The target is PTS fructose transporter subunit IIA, from Bacillota.

Target sequence: MIGIILTGHAQFASGLTSSMHLLAGEVEQYAYVDFPAGMDQYDLLEKIKQAKEQLSDCKEWILLTDIVGGTPFKMSVLYSMQEEHVRVLTGTSLPLLLQMVLSRSTIKNTDELIQSSIKEAAGSMVEFHAKDYQ

Starting binder sequence: SEERMRRIRERARELAEEAVEEVREFLEEKGIEGTIKVARIETGNSVLYYIFAKGDSGKIVAVFQIIVYEDGVYIEESPEALDLLRR

Structure prediction before any mutation:
């Protein structure tokens, strides 16, 4: 199973996790790491490492981060350059998280899981339009 | 647009090349044996570069973050992080 670790500023990770649990229930091989105000970025890196180590039955891991260029993303990128089989995404939304945790039971290839999950999440970003009829 | 992204890519590459040379100079000035690692990320409207340094112990630190948008550049420089490689 592909491990999933969510990290982001403040309660981004814990908040999305609470929503994911409401919608999908409990999931295996999943962890999250918050980055609160005042935390040192290298302490965040250590917490990310510890989260990956908790997912010991995995051979591949996906780090989901909140925003490109933020500290959670930077530290995840740094970690991925130190560790094999660690992939990093950014711009995580609730639809992306849900797609990841629900699809990994049937999609075993990591590249396919990433590509399809991004596509589905992007496709869920729509504007409602009311049609005008005469 | 393609032309907008072409300009962003070119400017980001130039800044990243300058940053790599600066990291090399910092390593020499501090007498630190190390290698330079570069990560490049492209989004729909920006290009990012991270310039990392990896010491002989295998420890790695971030020295530059460069983000280039159509109408702006963000650069964070942390040469003091190289001191962590001596430990």

All structures and outcomes here are computed predictions, and none has been tested experimentally.

The first candidate changes the binder from A to V at position 39, T to I at position 43 and Y to W at position 50. Predicted binding is weaker, so the starting design remains the running best. V39 and W50 keep the old target partners, and I43 rests on target V68, which T43 only grazed. However, binder F52 loses target V77, and binder Q65 stops packing against target G69. The added bulk may unsettle these neighbours.

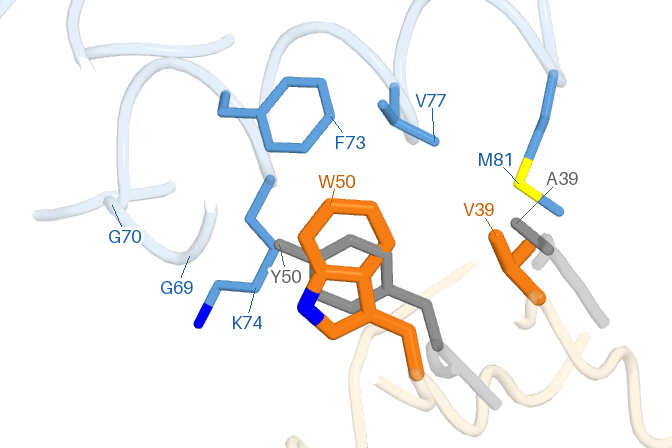
Y to W at position 50 and A to V at position 39, with old side chains gray, new ones orange and target residues, including F73, K74, V77 and M81, blue. Dashes in these pictures mark polar contacts in a single prediction; the discussion ignores those that don't recur across predictions.

Replacing A with V at position 62 leaves predicted binding about the same. Both residues lie against target K74 from the binder's third strand, and V62 also makes a backbone hydrogen bond to target Y42. The site appears to accept a slightly larger side chain without rewarding it, and A62 stays.

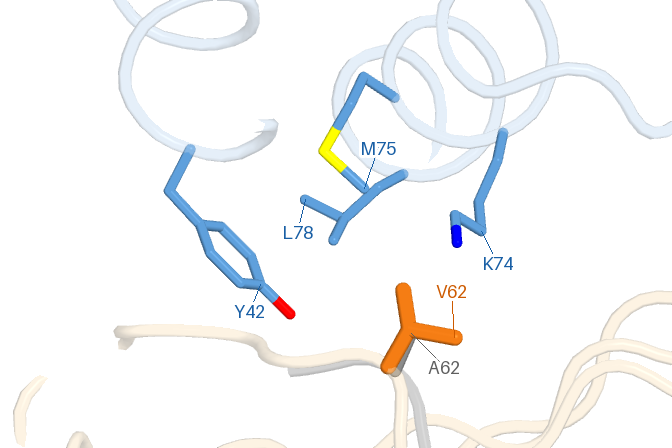
A to V at position 62, with target Y42, K74, M75 and L78.

With L to F at position 48, F to L at position 52 and E to R at position 76, predicted binding is much weaker. The binder has no reliable placement, so its new contacts cannot be read. Previously, F52 covered target V77, L78 and M81, while L48 and E76 had little or no target contact. Losing that broad ring is a plausible cause, though the replacements are not separated.

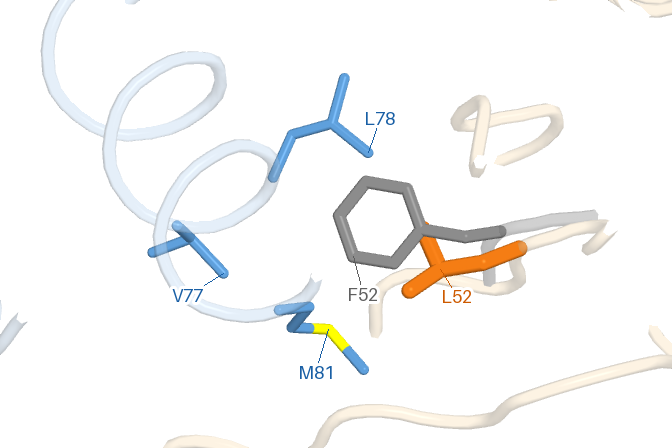
F to L at position 52, beside target V77, L78 and M81.

A single replacement, V to E at position 38, makes predicted binding much weaker and leaves the binding pose uncertain. Binder V38 only brushed target M81, so the contacts do not explain the loss. Glutamate favors strands less than valine and could disturb the binder's first strand.

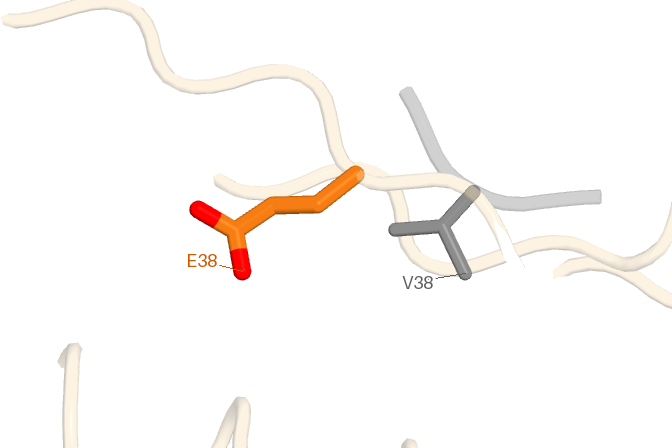
V to E at position 38, with no target residue near enough to draw.

The next candidate combines A to Q at position 39, Y to S at position 50 and I to L at position 60. Predicted binding is much weaker, and no dependable complex emerges. Binder Y50 lay across target F73, K74 and V77, a surface serine is probably too small to cover. Changes where A39 met target M81 and I60 met target L78 and Q82 may also contribute.

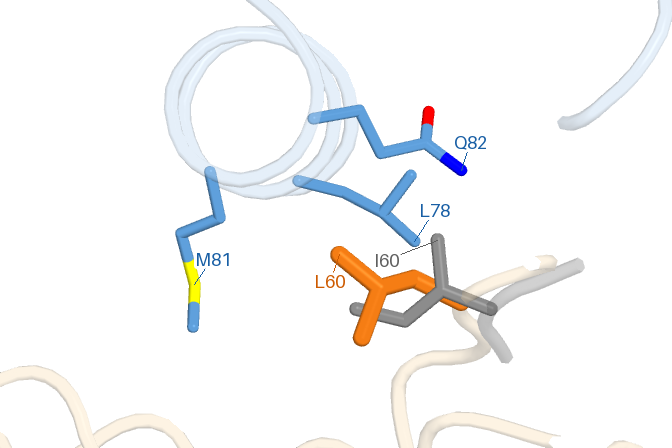
I to L at position 60, near target L78, M81 and Q82.

For V to M at position 61, predicted binding is essentially unchanged. The longer methionine settles against target Y42, which valine hardly reached. Closer contact brings no evident benefit here, and the replacement is not kept.

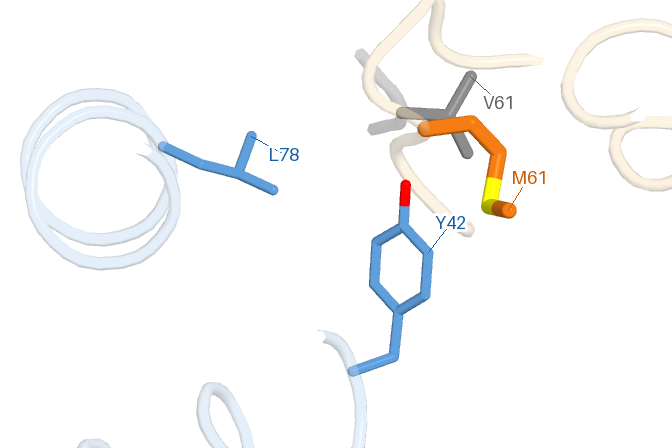
V to M at position 61, with target Y42 and L78.

Together, A to E at position 39, T to V at position 43 and F to W at position 52 give weaker predicted binding. The new pose is too uncertain to interpret. Binder A39 and F52 both touched target M81, so a charge and a larger ring may fit poorly around that nonpolar side chain. Binder T43 had only marginal contact with target V68.

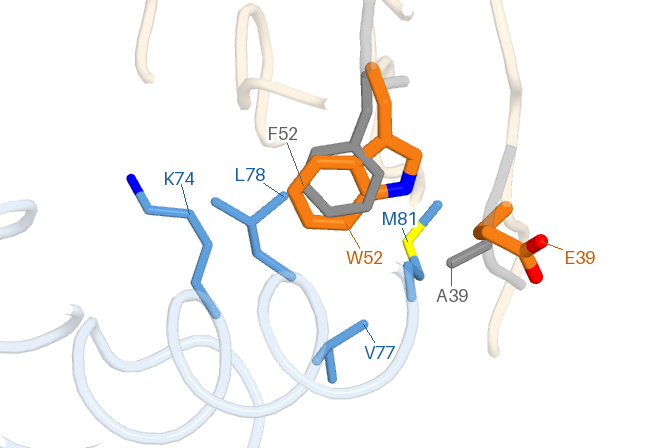
F to W at position 52 and A to E at position 39, with target K74, V77, L78 and M81.

Changing I to M at position 60 makes predicted binding much stronger, and this candidate becomes the running best. Like isoleucine, M60 sits against target L78 and Q82, but the backbone of binder G58 now forms a hydrogen bond with Q82 as well. The flexible, unbranched methionine may let the third strand seat better against the target helix.

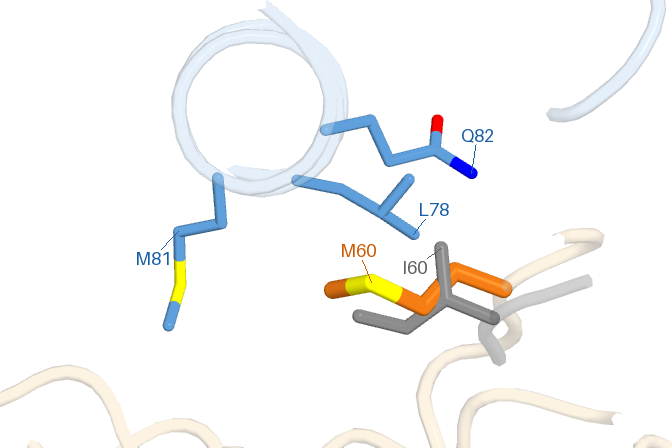
I to M at position 60, beside target L78, M81 and Q82.

With M60 carried forward, a candidate adds I to E at position 41, L to T at position 48 and Y to F at position 50. Predicted binding is much weaker, with no trustworthy pose. Binder I41 rested on target F73, and a carboxylate is probably a poor partner for that ring. Its effect cannot be separated from trimming L48, which skimmed target V68 and G69, or removing the hydroxyl of binder Y50.

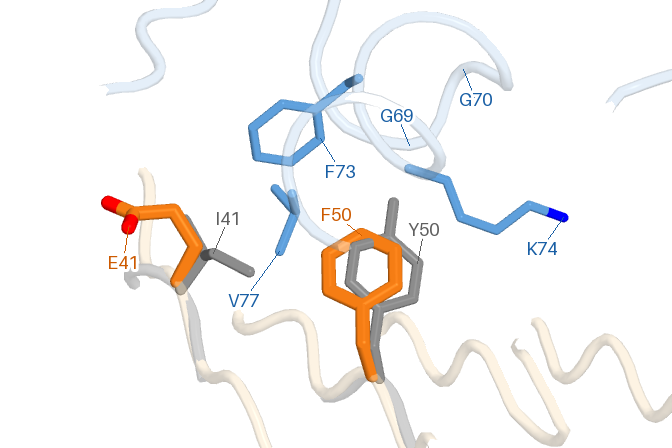
Y to F at position 50 and I to E at position 41, with target F73, K74 and V77.

On its own, A to F at position 39 yields weaker predicted binding. F39 still touches target M81, and binder A62 gains contact with target K74. But binder G58 loses its hydrogen bond to target Q82, and binder V61 comes away from target Y42. The large ring seems to shift how the sheet sits.

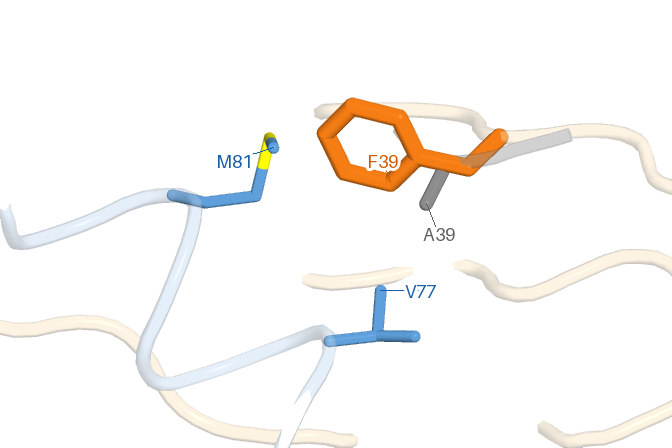
A to F at position 39, next to target V77 and M81.

After F to V at position 52, A to R at position 62 and Q to Y at position 65, predicted binding is much weaker. The binder cannot be placed with confidence. Valine likely covers less of target V77, L78 and M81 than F52 did. Arginine may crowd the spot where the A62 backbone bonded to target Y42, and tyrosine may not reproduce the hydrogen bond from Q65 to the backbone of target G69.

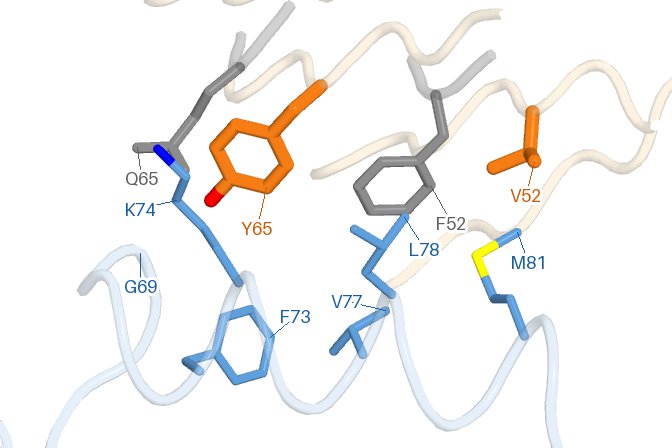
F to V at position 52 and Q to Y at position 65, with target G69, K74, V77, L78 and M81.

Another candidate carries K to R at position 37, V to M at position 38 and Y to F at position 50. Predicted binding holds about level, and the running best stands. Target M81 gains contact with binder R37, loses binder A39 and is only grazed by binder M38. F50 keeps target F73, K74 and V77, suggesting that the ring matters more than the tyrosine hydroxyl.

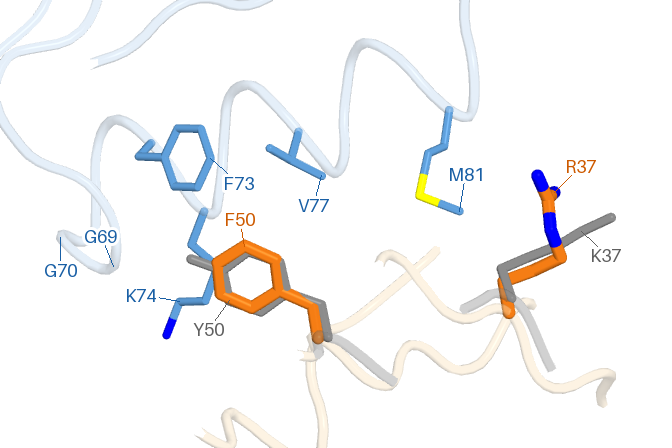
Y to F at position 50 and K to R at position 37, with target F73, K74, V77 and M81.

Combining L to V at position 48, Y to T at position 50 and Q to Y at position 65 leaves predicted binding much weaker and the pose unresolved. Threonine removes the ring that spanned target F73, K74 and V77, a likely cost. The other replacements alter residues that faced the target loop around G69 and could share the blame.

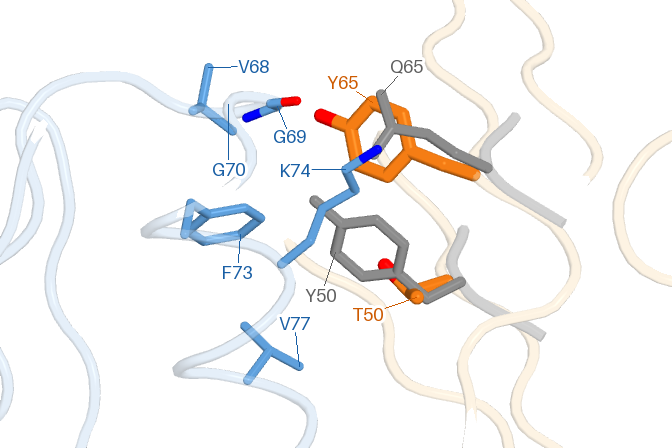
Q to Y at position 65 and Y to T at position 50, with target V68, G69, F73, K74 and V77.

With T to I at position 43, Y to F at position 50 and F to Y at position 52, predicted binding is much weaker. No reliable pose shows why. Since F50 was tolerated earlier, suspicion falls on extra bulk where binder T43 meets target V68 in the running best, or on a new hydroxyl near the nonpolar target residues V77, L78 and M81.

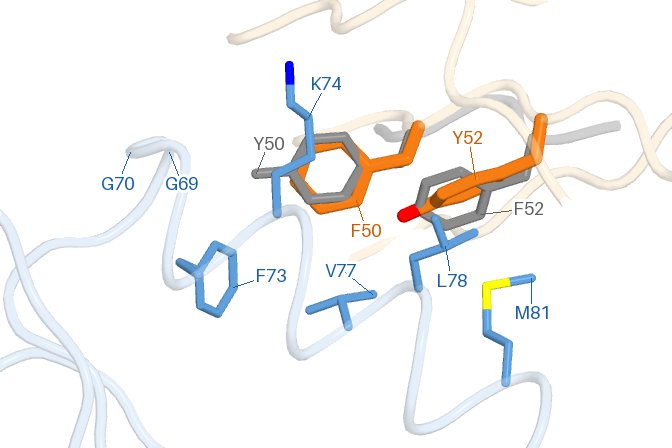
Y to F at position 50 and F to Y at position 52, with target F73, K74, V77, L78 and M81.

The next candidate has K to E at position 54, D to P at position 56 and Q to D at position 65. Predicted binding is stronger, and all three join M60 in the running best. E54 forms a hydrogen bond to target Q82, where K54 had no lasting contact. D65 trades the glutamine's contacts with target G69 for packing and a salt bridge with target K74, which binder A62 now also touches. Loop residue P56, like D56, has no steady target partner. The new polar pairings plausibly help, but no replacement is tested alone.

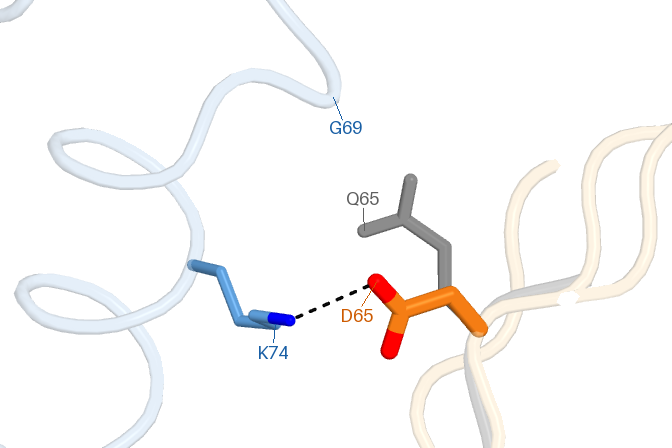
Q to D at position 65, with target G69 and K74.

Making V to A at position 38, F to N at position 52 and K to M at position 59 results in weaker predicted binding. N52 loses target V77 and only skims target L78 and M81. Binder E54 also loses its bond to target Q82, although binder M60 gains target M81. Positions 38 and 59 stay peripheral, so the small, polar N52 is the likeliest cause.

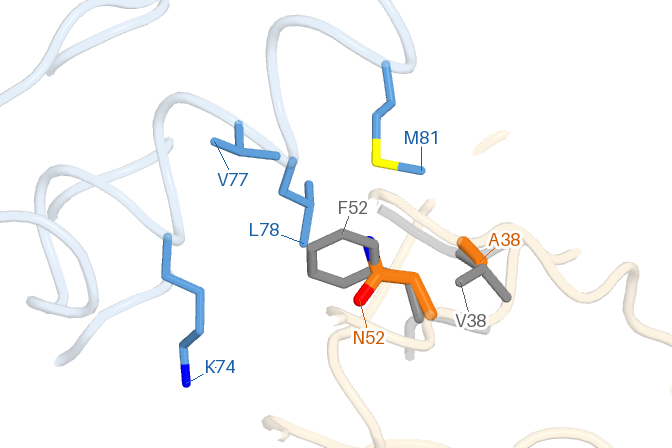
F to N at position 52 and V to A at position 38, with target K74, V77, L78 and M81.

For T to A at position 43, E to V at position 54 and M to A at position 60, predicted binding comes out weaker. A43 retains target V68. V54 cannot make the side-chain hydrogen bond to target Q82, and A60 keeps target L78 but no longer reaches Q82. A looser hold on that glutamine probably accounts for the decline.

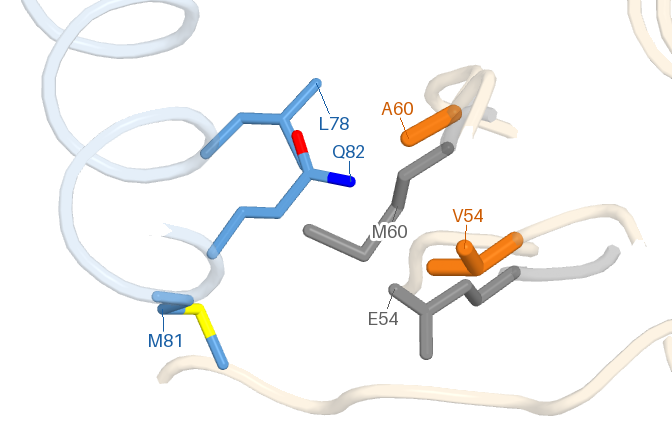
M to A at position 60 and E to V at position 54, with target L78, M81 and Q82.

The lone replacement Y to D at position 50 makes predicted binding much weaker. D50 loses target V77 and scarcely reaches target F73 and K74. Despite the nearby lysine, no salt bridge appears. This position seems to need a broad ring surface that a short acid cannot supply.

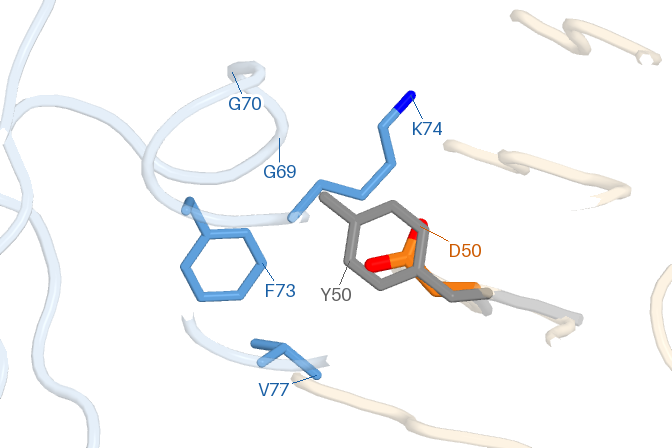
Y to D at position 50, with target G69, G70, F73, K74 and V77.

A candidate with A to G at position 39, L to I at position 48 and A to K at position 81 has much weaker predicted binding. G39 nearly loses target M81, and I48 gives up the contact L48 now makes with target F73, only brushing target V68 and G69. On the binder's second helix, K81 gains firm contact with target Y42 while binder L84 loses it. These nonpolar losses may add up.

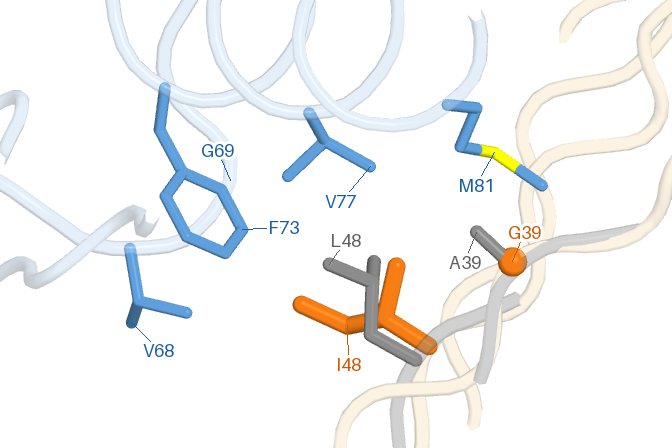
L to I at position 48 and A to G at position 39, with target V68, G69, F73, V77 and M81.

The best design overall carries I to M at position 60, K to E at position 54, D to P at position 56 and Q to D at position 65. Its predicted binding is much stronger than that of the starting design, and its interface is modelled with confidence.

Final binder sequence: SEERMRRIRERARELAEEAVEEVREFLEEKGIEGTIKVARIETGNSVLYYIFAEGPSGKMVAVFDIIVYEDGVYIEESPEALDLLRR

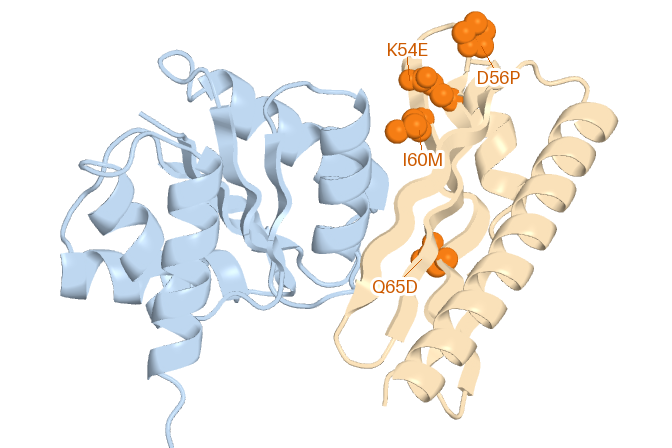
The whole final complex, with the target pale blue, the binder pale orange and side chains that differ from the start as orange spheres.

The predictions favor a binder sheet with two aromatic residues at the centre of its contact face: Y or F at position 50 against target F73, K74 and V77, and F at position 52 against target V77, L78 and M81. Around them, binder I41 and L48 meet target F73, a small A39 meets target M81, and binder V61, A62 and L84 engage target Y42. The clearest single gain is a flexible, nonpolar M60 against target L78 and Q82. Acidic side chains also appear useful, binder E54 for target Q82 and binder D65 for target K74, although they were introduced together with P56.

The predictions argue against small or charged replacements for the central rings, a large ring at position 39 and glutamate at position 38. Candidates with tryptophan at position 50 or 52, or tyrosine at position 52 or 65, also have weaker predicted binding, though each carries other replacements too.